# Shaping a minibinder against a Streptomyces protein

The surface this binder covers combines strands and loops, with an exposed phenylalanine and tryptophan, several glycines and a scattering of charges. It belongs to the target, Clostridial hydrophobic W from Streptomyces.

The target sequence, possibly a single domain: MAEAATEEVKVCYRAHVAGKGWMEWNCNGQFAGTVGENRAIEAMDIQVWGRGYFCADAHIRNVGWQAPYGDCVASGQVKRVGTVGQALPMEAVRITLSYGSLEGIGHVQDIGWIGPFRGDHITVGTTGQGKNLELVTLKVIG

The starting binder, 66 residues long: MMTFKEFLDLLSKSFPGIIKEYKEENGIAEDEEFDLGELVNNFLTPEQRELFWEKFVEYVESKNEQ

Structure prediction before any mutation:
């Protein structure tokens, strides 16, 4: 049998949003989060297929990065970053692919749209500024 | 706020009438704010979203260049 069929390549994610809870799963360029509502993302679930292991981490208000190096999971597994039920805003999310490239854009409180961020290691958001990450959109581009 | 308005302008330029159509389909008044993510995620076709993404990335990049 030919196993020439390639594994589907995509990124999916969902955001836990202040005052709304978990929102729907979104994939490849769809928007996770809100704009114009002044609502922080507090946590995210992230899945990447077709690019090997991936790692993810969140920068959390008054905490910093949750781990010095984000834990990595196998292709297709869910990696949760941030916190749920703690009312702690995320300020940034960072994702590493074992290979390939992501493109990410975010919306940050009092700044607006930021990015695009591109590469096999991207950080969407800001750190050290006390500004909430409100929306993330991601796309596998290579 | 200024960046949100610019996003709406880009969307309307890319697809004339799309915001009005979305509001009519979803019972949203013309002067009522709406969930941008719902329009992008669920109302745009995959083709429209891909085209919009290209324009959106260029716009964001131009605004954020050093």
């Amino acid at each position: 049998m030919a196993e020439a069929a390639t594994e589907e390549v995509k990124v999916c994610y969902r955001a836990h949003v202040a005052g709304k809870g978990w929102m729907e799963w979104n994939c490849n360029g769809q928007f996770a989060g809100t704009v114009g509502e002044n609502r922080a993302i507090e946590a995210m679930d992230i899945q990447v297929w077709g690019r090997g292991y991936f790692c993810a981490d969140a920068h959390i208000r008054n905490v910093g990065w949750q781990a010095p190096y984000g834990d990595c999971v196998a292709s297709g597994q869910v990696k949760r970053v941030g916190t749920v039920g703690q009312a702690l805003p995320m300020e940034a999310v960072r994702i590493t692919l074992s290979y390939g490239s992501l493109e990410g854009i975010g919306h940050v409180q009092d700044i607006g749209w930021i990015g695009p961020f591109r590469g096999d290691h991207i950080t969407v958001g800001t750190t050290g500024q006390g500004k909430n990450l409100e929306l993330v959109t991601l796309k596998v581009i290579g | 706020m200024m960046t949100f308005k610019e996003f709406l302008d880009l969307l309307s330029k890319s697809f004339p009438g799309i915001i009005k159509e979305y509001k009519e389909e979803n019972g949203i008044a013309e002067d009522e704010e709406f969930d941008l993510g719902e329009l992008v995620n669920n109302f745009l076709t995959p083709e429209q979203r891909e085209l919009f993404w290209e324009k959106f990335v260029e716009y964001v990049e131009s605004k954020n260049e050093q």

All structures and binding outcomes here are computed, not measured. Substitutions are always in the binder, and each trial builds on, and is compared with, the best design so far.

## The aromatic patch and its rim

The first trial makes F7->H and G37->Q. F7 rests against target F31 and W113, while G37 only grazes F31. Is the prediction a gain, a loss or no change?

A loss, with no reliable placement for the binder. Histidine may be too polar for these rings, though glutamine could also crowd the site.

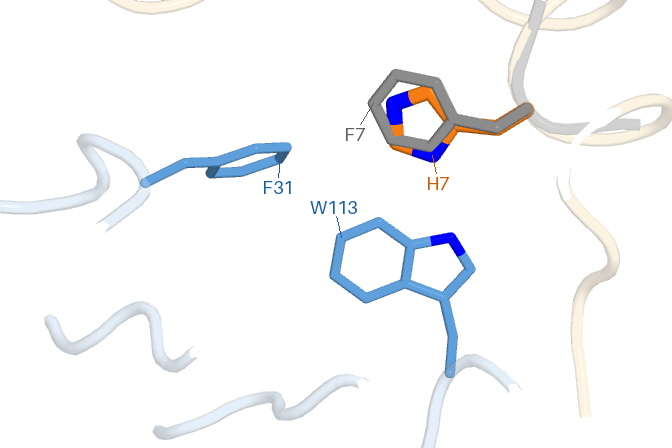
F7->H beside target F31 and W113, with the old side chain gray, the new one orange and target residues blue. Each close-up shows one of several predicted models, with close polar atoms joined by dashes; the text goes by what most predictions agree on, which may be fewer bonds.

Next come F4->L, E50->Y and N64->H. F4 touches target V35, E50 forms a salt bridge with target K139, and N64 hydrogen-bonds to the target backbone at W113 and G115. Is it true that predicted binding stays about equal?

No, it is predicted to worsen, and the binder's position is uncertain. Tyrosine cannot keep the salt bridge, which is one possible cause.

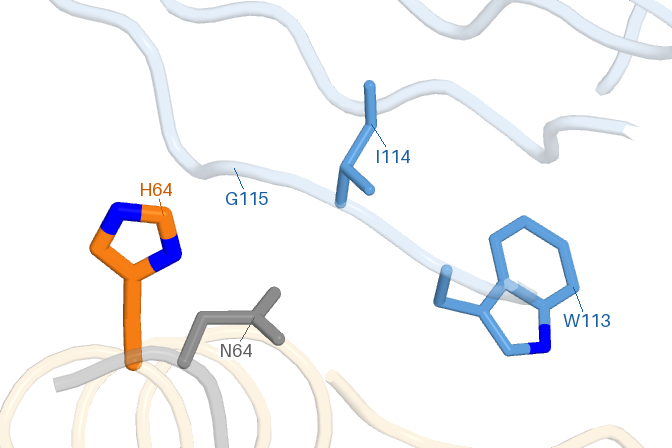
N64->H near target W113, I114 and G115.

Binder F56 lies against target F31, I105 and W113, while binder E61 touches target P116 and pairs with R118. Do F56->M and E61->Y strengthen the binder's hold?

No, predicted binding is far weaker, and the starting design stays. No trustworthy structure emerges, but flexible methionine may fill this hydrophobic site less well than a flat ring.

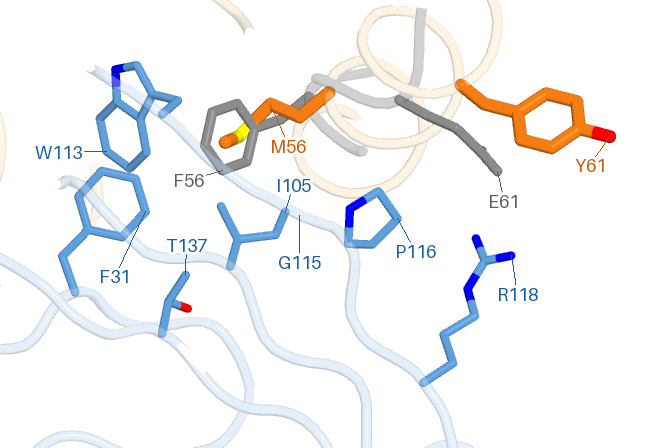
F56->M and E61->Y with target F31, I105, W113, P116 and R118.

G37->K replaces the glycine skimming target F31, and E61->R reverses the charge paired with target R118. Is the combination beneficial, detrimental or neutral?

Beneficial, the model predicts, and both substitutions carry forward. K37 lies on target F31 and forms a salt bridge with target E24, while R61 keeps the contact with target P116. Binder R49 and W53 also reach target G29 and L138, respectively. These additions may outweigh the lost contacts with target R118 and V35.

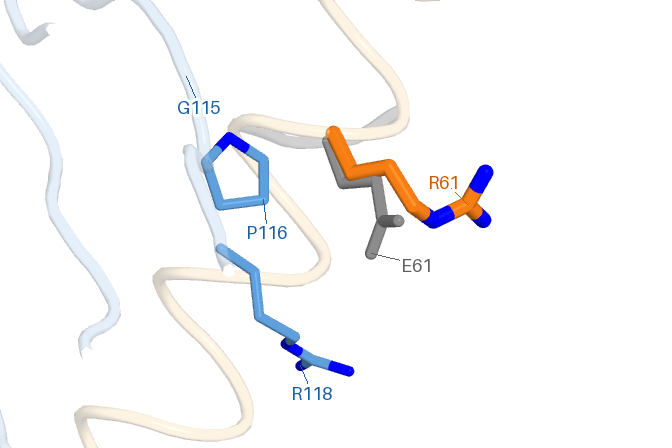
E61->R near target G115, P116 and R118.

F56->Y adds a hydroxyl to the ring facing target F31, I105 and W113, and R61->A trims the side chain on target P116. Does binding gain, lose or stay put?

It suffers a large predicted loss, with no dependable bound arrangement. Burying a hydroxyl without a partner is costly, which may matter here alongside the shortening at 61.

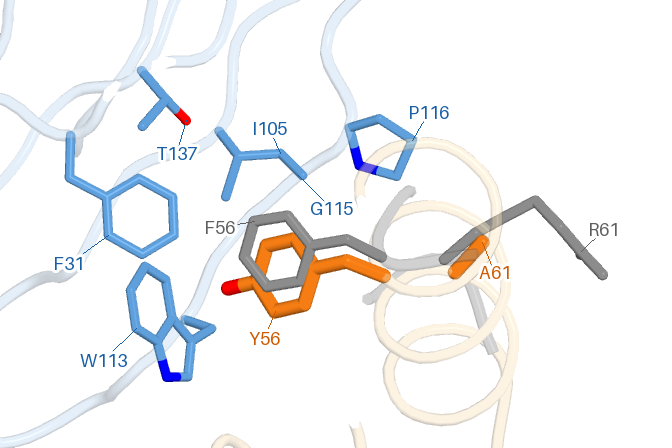
F56->Y and R61->A with target F31, I105, W113 and P116.

## Exposed backbone and nearby packing

Binder N41 hydrogen-bonds with target N26, Q30 and the backbone of F31, and binder N64 with the backbone of target G115. True or false: does a variant with N41->D and N64->R bind about as well as the best design so far?

False; it is predicted to bind far worse, and its contacts are unresolved. Aspartate's side chain cannot donate hydrogen bonds as asparagine's does, and arginine may be too long at 64.

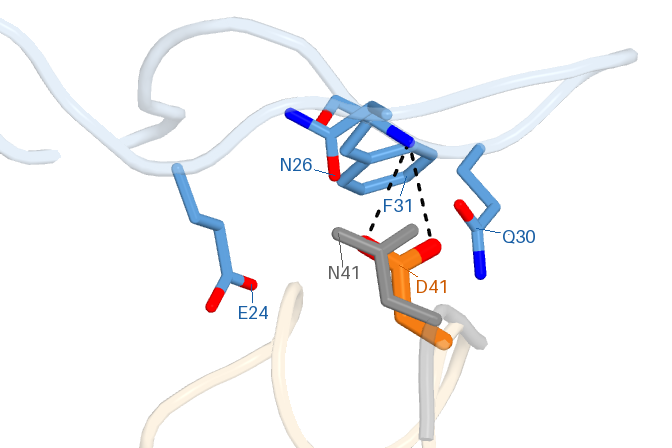
N41->D among target E24, N26, Q30 and F31.

Binder R49 leans on target G29 and Q30, and binder V60 nestles against target I105 and W113 through G115. Do R49->K and V60->M tighten the grip?

No, the modelled grip is much weaker, and the binder has no clear position. Charge and hydrophobicity are preserved, so shape probably matters at one or both sites.

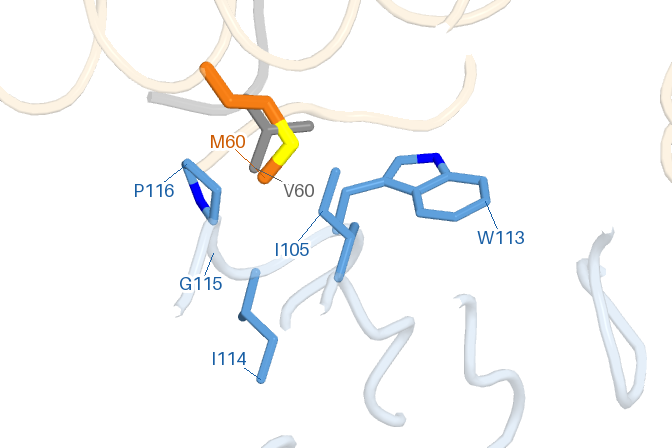
V60->M against target I105, W113, I114 and G115.

K37->G and V40->A shrink side chains that touch target F31, and K37 is also the partner of target E24. Would you call this beneficial, detrimental or neutral?

Neutral in the prediction, and neither is kept. Both new residues merely brush target F31, and binder F7 leaves the aromatic patch. Binder L36 and F52 now meet F31, perhaps compensating.

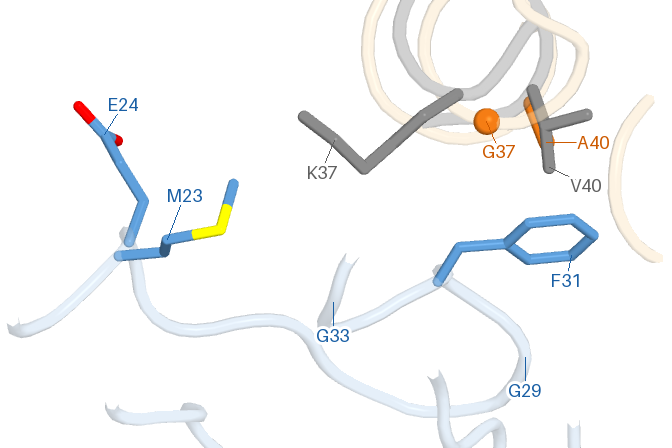
K37->G and V40->A near target E24, F31 and G33.

N41->D again alters the amide bonded to target N26, Q30 and F31, now with V57->I, where valine touches target E103 and P116. Does this strengthen or weaken the complex?

It greatly weakens the predicted complex, leaving the geometry in doubt. Both D41 variants fare badly, which suggests the amide matters, although neither isolates it.

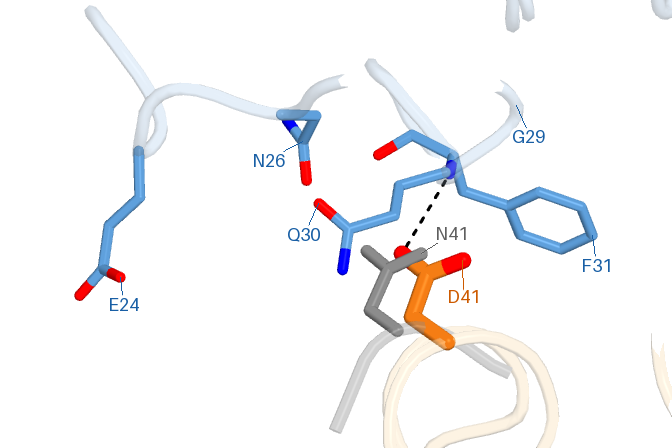
N41->D beside target N26, G29, Q30 and F31.

## Along the binder's fourth helix

E50->A removes the acid paired with target K139, and F56->L replaces the ring on target F31, I105 and W113. Gain, loss or no change?

A large computed loss, without a reliable fit. Leucine is hydrophobic but may cover too little of the patch, and the missing salt bridge could add to the cost.

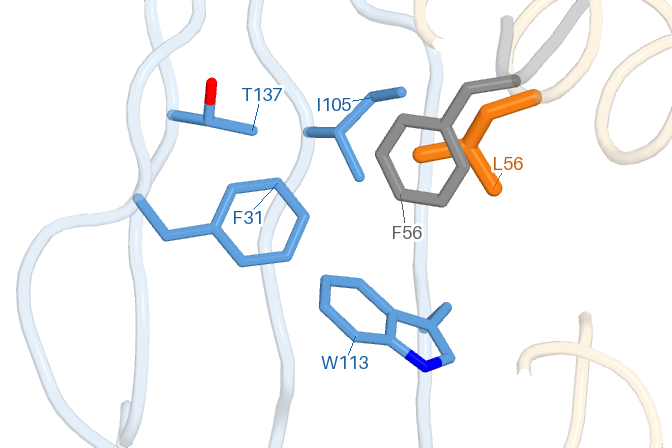
F56->L facing target F31, I105 and W113.

F56->M changes that same ring, this time with K63->M, where lysine has no lasting target contact. Is it true that binding stays about the same?

No, it is predicted to be far worse. The new contacts are uncertain, but because K63 does little at the interface, losing F56 is the likelier cause.

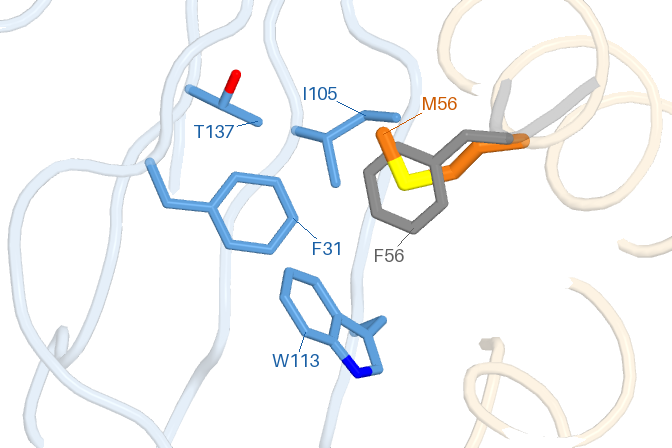
F56->M with target F31, I105, W113 and T137.

Binder L39 makes no steady contact with the target, while binder N64 bonds to the backbone of target G115. Do L39->F and N64->Q strengthen the hold?

Yes, predicted binding is far stronger, and both are kept. Q64 hydrogen-bonds to the backbone of target W113 and rests against I114 and G115, so a slightly longer amide may suit this strand. F39 still lacks a steady target contact but could adjust the binder's own packing. Binder L36 and F52 settle on target F31, binder K37 bonds to the backbone of target G33, and binder F7 loses its aromatic contacts. Neither substitution can take sole credit.

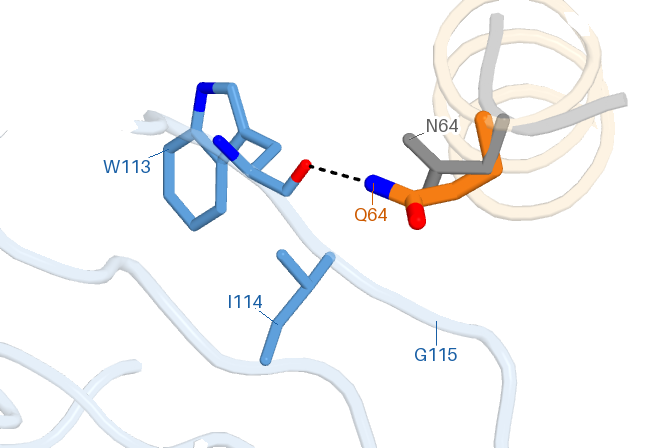
N64->Q alongside target W113, I114 and G115.

Now take E24->K, E50->D and K63->L. The binder's E24 and K63 have no consistent target partners, and its E50 pairs with target K139. Is the set beneficial, detrimental or neutral?

Beneficial for predicted binding, so all three carry forward. D50 retains the salt bridge and L63 meets target W113, although Q64 slips off target I114. Extra hydrophobic cover is a plausible reason; the contacts reveal no role for binder K24.

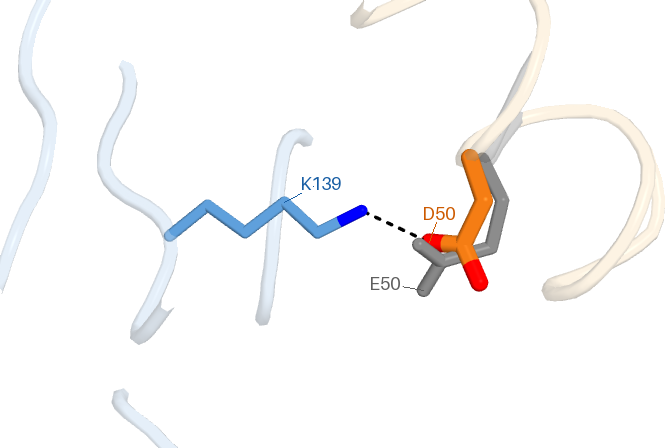
E50->D next to target K139.

Binder D50 pairs with target K139, F56 covers the target's aromatic patch, and R61 touches target P116. Do D50->Y, F56->Y and R61->V strengthen or weaken the complex?

They weaken it sharply in the model, which cannot place the binder with confidence. The hydroxyl at 56 is again a suspect, as is the lost charge pair.

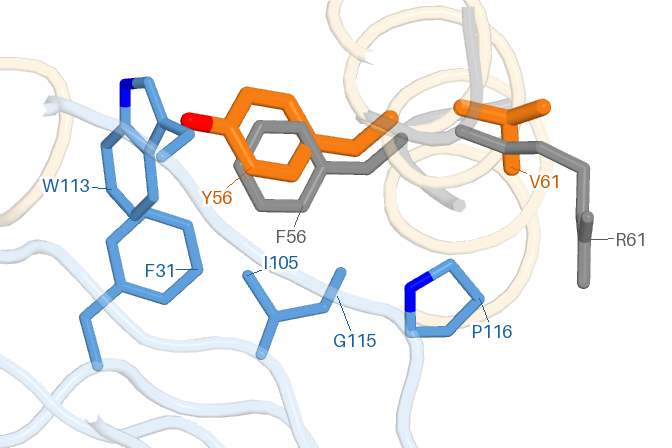
F56->Y and R61->V near target F31, I105, W113 and P116.

R49->K changes the residue on target G29 and Q30, while F52->N and F56->L remove rings that touch target F31. Should we expect a gain, a loss or no change?

A large loss is predicted, with no settled binding geometry. Stripping aromatic cover from target F31 probably contributes.

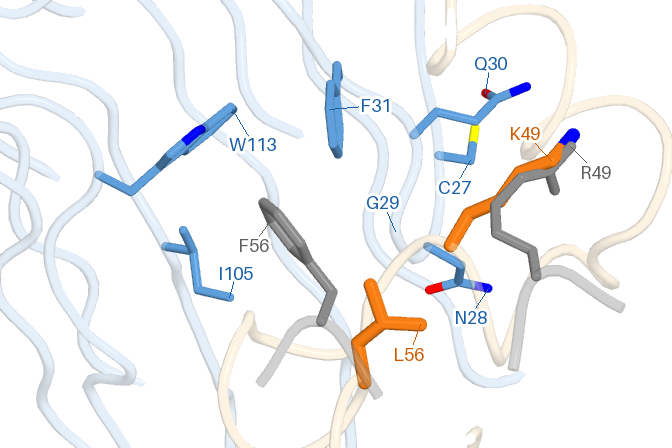
R49->K and F56->L, overlaid on the earlier design, with target G29, Q30, F31, I105 and W113.

Binder W53 spans target G29 and T137 through K139 and hydrogen-bonds to target E103. Binder F56 sits on the aromatic patch, and binder Y59 just reaches target W113. Is it true that W53->Q, F56->I and Y59->K leave binding about equal?

No, predicted binding is far worse, and the bound structure is unclear. Removing these rings plausibly takes away much of the central packing.

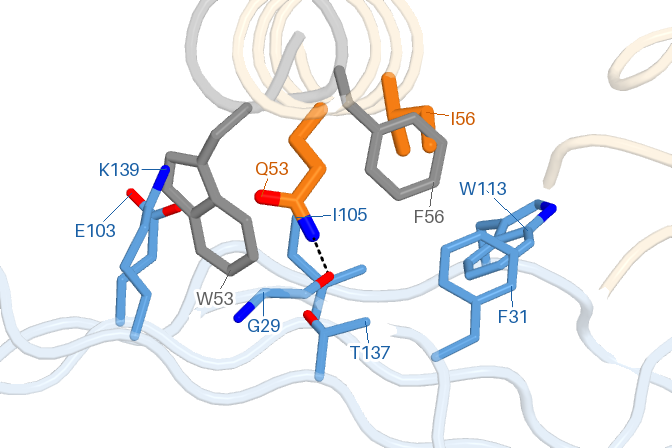
W53->Q and F56->I with target F31, E103, I105, W113 and K139.

## The whole interface

The best design overall carries E24->K, G37->K, L39->F, E50->D, E61->R, K63->L and N64->Q. It is predicted to bind far better than the start, with a confidently modelled interface.

Its sequence: MMTFKEFLDLLSKSFPGIIKEYKKENGIAEDEEFDLKEFVNNFLTPEQRDLFWEKFVEYVRSLQEQ

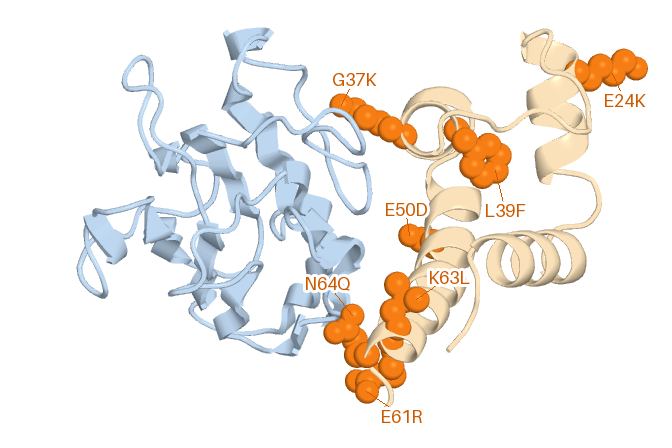
The final complex, with the target pale blue, the binder pale orange and side chains that differ from the start as orange spheres.

The predictions favor a hydrophobic center on the binder: F56 against target F31, I105 and W113, flanked by F52, the broad ring of W53, compact V60 and L63. Around it they favor neutral amides that bond to target backbone, N41 and Q64, and an acid at 50 facing target K139. Binder positions 37 and 40 appear to tolerate smaller side chains.

Because substitutions always come in groups, these preferences are inferences. The most consistent warning is against replacing binder F56, since every variant with methionine, tyrosine, leucine or isoleucine there is predicted to bind far worse. More tentatively, the predictions disfavor aspartate at 41, lysine at 49, an uncharged residue at 50, and histidine or arginine at 64.